The target is a thioesterase domain-containing protein from a Chloroflexota bacterium.

Target sequence, possibly a single domain: MVKENIDSKLLDLIAPESIAYWSLLGIEVESAVQDDIKLGLSMRPELGTRLPEIIHGGAIGSLIDAAAGAMTSTLRQEDDETWVGQATIDMNITFLGPAKGHIIAKPTLLRQSRAFSFVQVDVSNEDNKLVAVGRVTYSIIRAR

Starting nanobody, numbered sequentially along the chain: EVQLVESGGGLVQAGGSLRLSCVASGIILGLHTMAWYRQPPGNERDWVATIGRVHINYADSVKGRFTVSRDNAKNTLYLQMNSLEPEDTATYYCWDARNQIWGQGTLVTVSS

All structures and binding effects here are computed estimates that only experiments could confirm.

## Position 97

What does A97G do in the binder's CDR3? The predicted effect is negative. A97 lies just within reach of the target's E30, H102 and I104, and the glycine candidate cannot be placed reliably on the target. Losing the methyl group may leave a gap or loosen the loop.

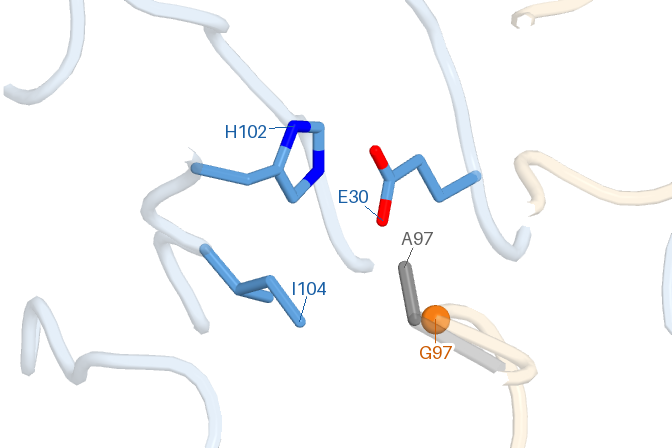
A97G beside target E30, H102 and I104, with the old side chain gray, the new one orange and target residues blue. Each close-up shows one of several predicted models, with close polar atoms joined by dashes; some don't hold up in repeat predictions, and the text doesn't count them.

## Positions 52 and 54

How do G52K and V54N fare together in CDR2? This candidate is expected to be a weaker binder, and its placement is uncertain. In the incumbent, G52 grazes the target's E28, while V54 rests against that residue and hydrogen-bonds to it through the backbone. Lysine might complement the glutamate's charge but may not fit, and asparagine changes a nonpolar contact, so either could be responsible.

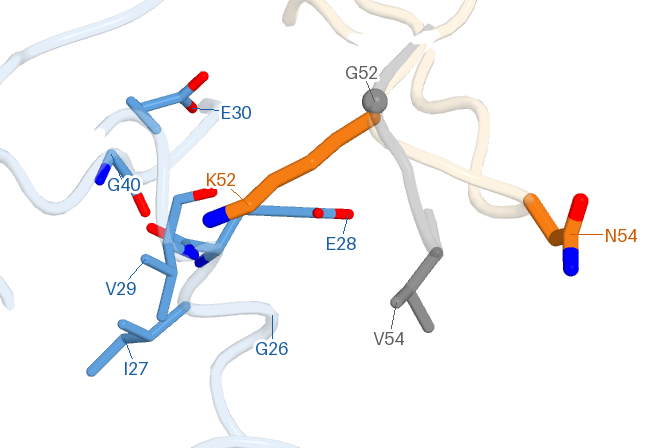
G52K and V54N laid onto the incumbent's pose, near target G26 to E30 and G40.

## Position 31

What follows from L31D in CDR1? Predicted binding weakens. The binder's L31 only brushes the target's E4, and with aspartate no dependable arrangement emerges. A negative charge beside that glutamate could be repelled.

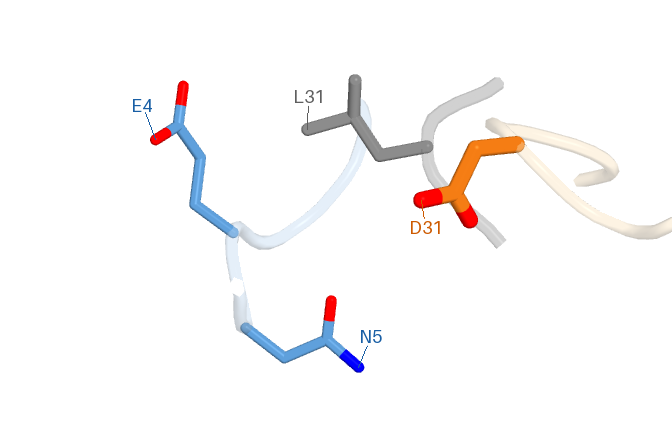
L31D with target E4 and N5.

## Position 53

What happens with R53Y in CDR2? The predicted effect is negative, with no trustworthy model of the complex. The incumbent's R53 hydrogen-bonds through its backbone to the target's E28. Tyrosine could in principle do the same, so the loss may come from the bulky ring or from removing a positive charge near an acidic strand.

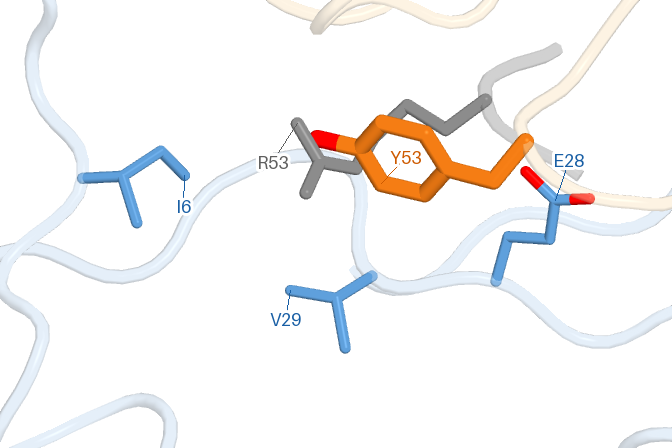
R53Y with target I6, E28 and V29.

## Positions 52 and 98

How does the binder respond to G52A in CDR2 with R98A in CDR3? It is expected to be a much stronger binder, and this candidate becomes the incumbent.

Alanine 98 keeps the backbone hydrogen bond to the target's K38 but gives up arginine's contact with N5 and its bond to the E30 backbone. Removing a long, positive side chain near K38 may relieve crowding or repulsion. Alanine 52 sits more firmly against target E28 than glycine did. The binder's W47 also gains contact with target S42, while its R53 loses the backbone bond to E28. This comparison alone cannot divide the credit.

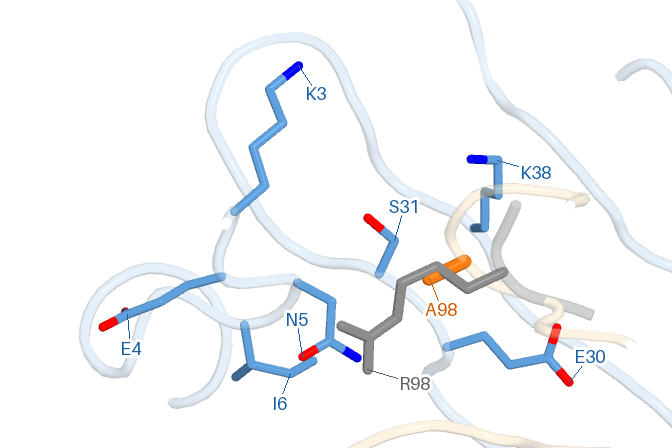
R98A with target K3 to I6, E30, S31 and K38.

## Positions 54 and 100

What comes of V54I in CDR2 with Q100M in CDR3? The predicted effect is about neutral, so the incumbent stays. Isoleucine reproduces valine's contact and backbone bond with the target's E28. Q100 lies against target I104 and hydrogen-bonds to K106 and N128, whereas methionine leans on E126 and N128. The binder's W95 gains a bond to the E126 backbone. These gains and losses may roughly cancel.

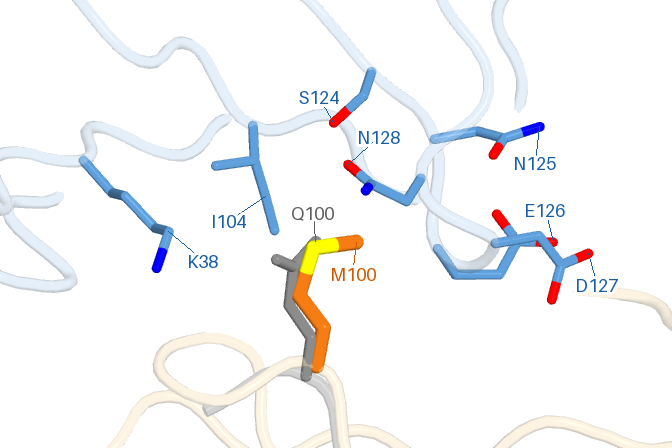
Q100M with target K38, I104 and S124 to N128.

## Positions 33 and 57

What do T33L in CDR1 and N57Y in CDR2 bring? The candidate is expected to be a far weaker binder, and it docks differently. In the incumbent, T33 meets the target's E30 and N57 meets S42. Now leucine 33 makes a backbone hydrogen bond to target S23, while tyrosine 57 lies against K3, I6 and V29 and bonds to the V29 backbone. One or both larger side chains may be incompatible with the original fit.

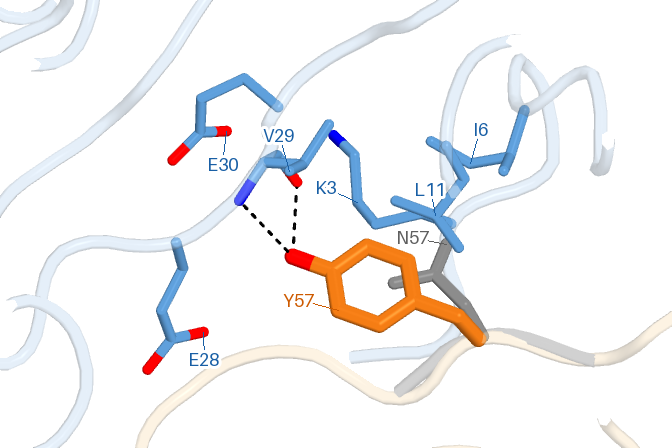
N57Y with target K3, I6, L11 and E28 to E30, the old binder laid onto the new pose.

## Positions 54, 55 and 95

Where do V54N and H55Y in CDR2, plus W95H in CDR3, lead? The predicted effect is strongly negative, and no clear binding mode remains. The incumbent's V54 and H55 both make backbone bonds to the target's E28; H55 also bonds to it by its side chain and touches target G26. W95 covers target H102, I104 and E126, a surface that histidine would fill less fully. With both loops altered, the cause cannot be singled out.

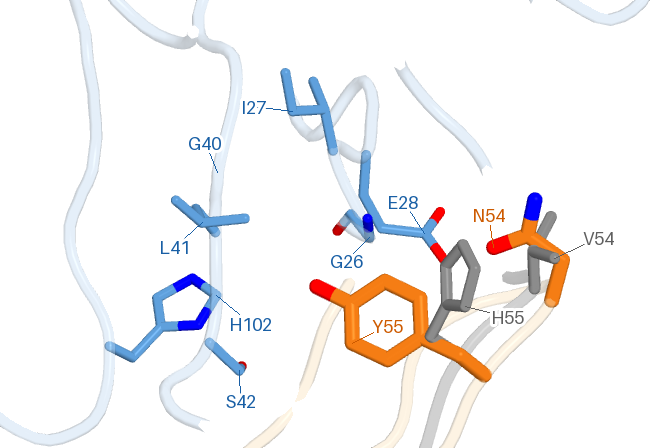
H55Y and V54N laid onto the incumbent's pose, near target G26 to E28, G40 to S42 and H102.

## Positions 31, 53 and 100

How do L31N, R53Y and Q100L, one in each CDR, perform? Predicted binding falls sharply, and the complex is not modelled with confidence. The incumbent's L31 has a backbone bond to the target's N5, and R53 skims L11, E28 and V29. Leucine 100 could not make glutamine's side-chain bonds to target K106 and N128. R53Y was already unfavorable alone, so the other substitutions are hard to judge.

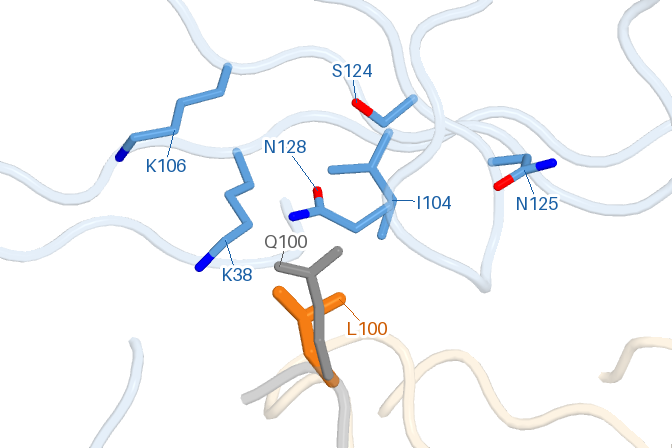
Q100L with target K38, I104, K106, S124, N125 and N128.

## Positions 53, 55 and 97

What is the result of R53K and H55N in CDR2 with A97R in CDR3? A much weaker binder is expected, with no settled position on the target. Lysine keeps the charge at 53, but asparagine removes the H55 ring that lies against target G26 and E28. Arginine 97 needs far more room than the alanine tucked near target E30, K38 and I104. Crowding is plausible, though no substitution is isolated.

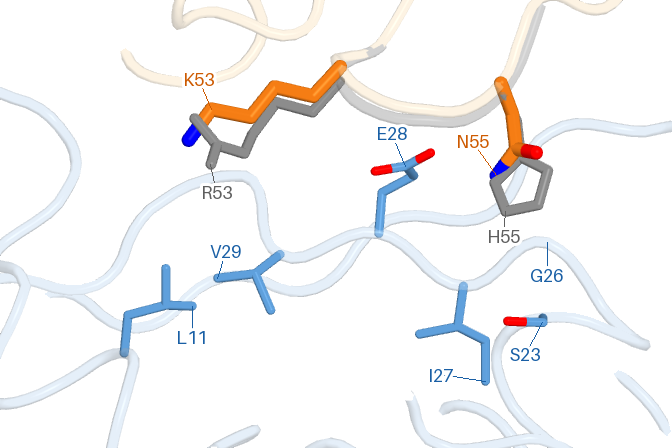
R53K and H55N laid onto the incumbent's pose, near target L11, S23 and G26 to V29.

## Positions 31, 55 and 100

What happens when L31I, H55Y and Q100M are combined across the CDRs? The predicted effect is strongly negative, and the docking becomes unreliable. Q100M was tolerated alongside V54I, which shifts suspicion toward the others. Isoleucine's branching could disturb the backbone bond from position 31 to target N5, and tyrosine may be too long to copy histidine's bond to target E28.

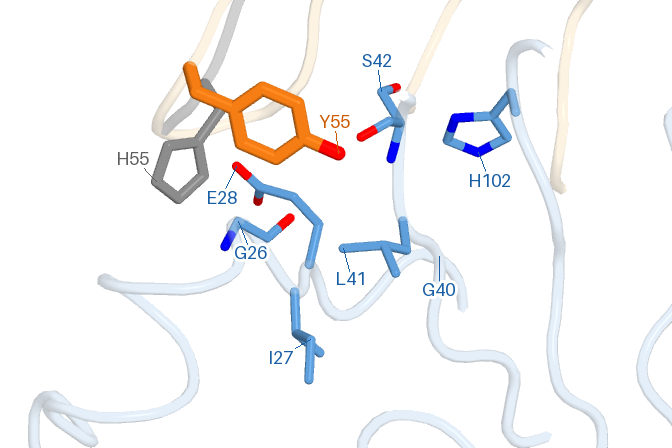
H55Y laid onto the incumbent's pose, near target G26 to E28, G40 to S42 and H102.

## Position 95

What does W95L do by itself in CDR3? The candidate is expected to bind far more weakly and has no convincing placement. Tryptophan spans the target's H102, I104 and E126. Leucine is also hydrophobic, so the result suggests that this patch needs the breadth of the indole ring, a reading that also fits the candidate containing W95H.

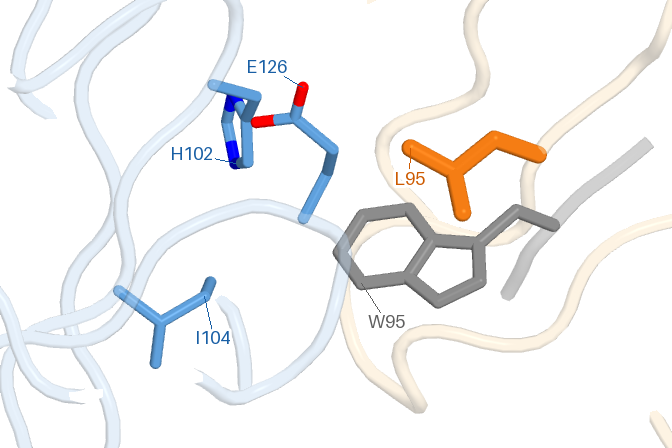
W95L with target H102, I104 and E126.

## Positions 33 and 97

How does the pairing of T33R in CDR1 and A97R in CDR3 turn out? The predicted effect is strongly negative, leaving the binder's orientation unresolved. T33 rests on the target's E30 and A97 lies close to it, so arginines might seem natural partners. Space probably matters more than charge here, although either substitution could account for the loss.

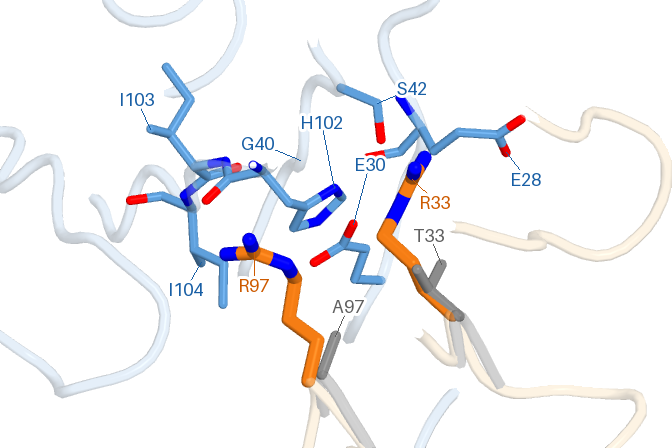
T33R and A97R laid onto the incumbent's pose, near target E28, E30, G40, S42 and H102 to I104.

## Position 98

What follows from A98P in CDR3? A far weaker binder is expected, and no credible complex is found. The binder's A98 hydrogen-bonds through its backbone to the target's K38. Proline restricts backbone angles and lacks an amide hydrogen, so it may prevent the loop from presenting that contact.

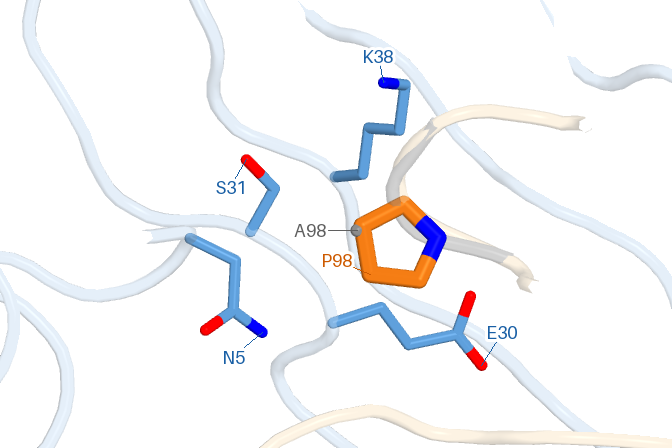
A98P laid onto the incumbent's pose, near target N5, E30, S31 and K38.

## Position 52

What does A52G, a return to the starting residue in CDR2, do? The predicted effect is positive, making this candidate the incumbent. Glycine has only slight contact with the target's E28, and the binder's H55 loses its side-chain bond there, but R53 regains its backbone bond to E28. Glycine may let the loop settle better along the target strand.

The incumbent now differs from the start only by R98A, which therefore accounts for the earlier predicted gain.

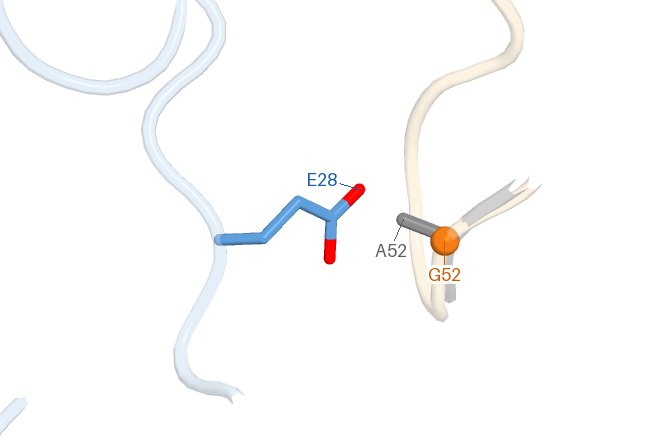
A52G with target E28.

## Position 26

How does G26E fare in CDR1? It is expected to give a weaker binder, and the incumbent is kept. The binder's G26 lightly meets the target's M1, V2 and K3, and glutamate stays in loose contact with V2 and K3 without forming a salt bridge. These small differences do not explain the result.

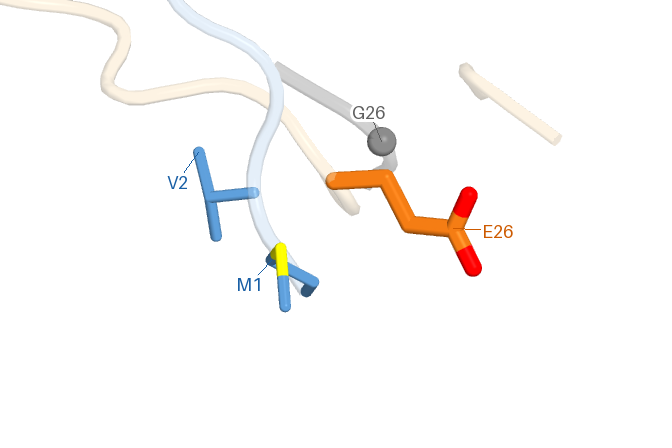
The binder's G26E with target M1 and V2.

## Position 52 again

What comes of G52F in CDR2? The predicted effect is strongly negative, and the binder's placement becomes doubtful. Glycine sits just beside the target's E28, where a phenyl ring probably has no room. That fits the preference for glycine over alanine and the result for the candidate containing G52K.

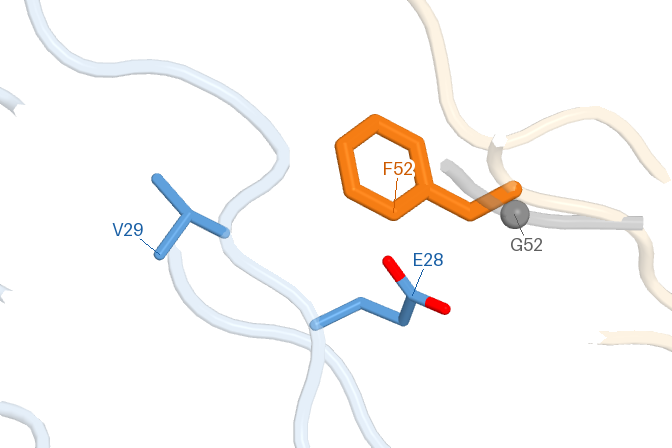
G52F laid onto the incumbent's pose, near target E28 and V29.

## Positions 33, 54 and 100

What do T33S, V54R and Q100F, one in each CDR, do together? This candidate is expected to be a stronger binder and replaces the incumbent.

Serine 33 keeps a side-chain hydrogen bond to the target's E30 and adds one from its backbone, in place of threonine's packing. Arginine 54 retains the backbone bond to target E28 and reaches S18 with its side chain. Phenylalanine 100 gives up glutamine's bond to target N128 but spreads across K38, I104, E126 and N128.

Elsewhere, the binder's V2, H32 and T50 gain contacts with target K3, E30 and H102, respectively, while its L31 and H32 lose theirs with N5. Each substitution could contribute, but none is tested alone.

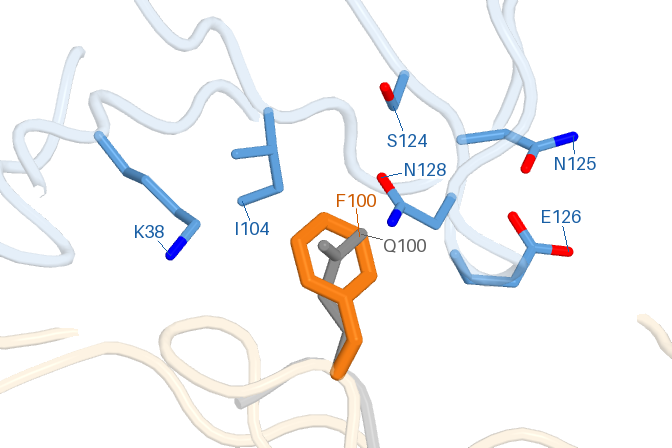
Q100F with target K38, I104, S124 to E126 and N128.

## What the predictions favor

The best design overall carries T33S, V54R, R98A and Q100F. It has a confidently modelled interface and is expected to be a much stronger binder than the start.

Final sequence: EVQLVESGGGLVQAGGSLRLSCVASGIILGLHSMAWYRQPPGNERDWVATIGRRHINYADSVKGRFTVSRDNAKNTLYLQMNSLEPEDTATYYCWDAANFIWGQGTLVTVSS

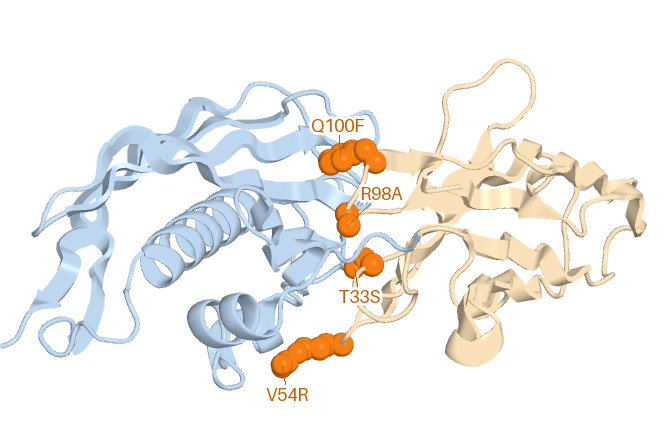
The final complex, with the target pale blue, the binder pale orange and side chains that differ from the start as orange spheres.

Along the target's E28 to E30 strand, the predictions favor backbone hydrogen bonds from binder positions 33 and 53 to 55. They prefer glycine at 52 and arginine over tyrosine at 53. Serine at 33, arginine at 54 and histidine at 55 suit this surface, though the evidence comes from combined substitutions.

On the target's H102, I104 and E126 patch, they favor a broad tryptophan at binder position 95, with phenylalanine at 100 as a plausible companion. Alanine suits both 97 and 98, and the backbone of 98 holds target K38. In the framework, the binder's W47 covers target S42, M43 and G101, while Y37 and W102 flank E126, although none was varied.

The predictions disfavor bulk at binder position 52, and probably at 33 and 97, even when the charge looks complementary. They also argue against shrinking W95, glycine at 97, arginine or proline at 98, and acidic residues at 26 or 31 near the target's N-terminus.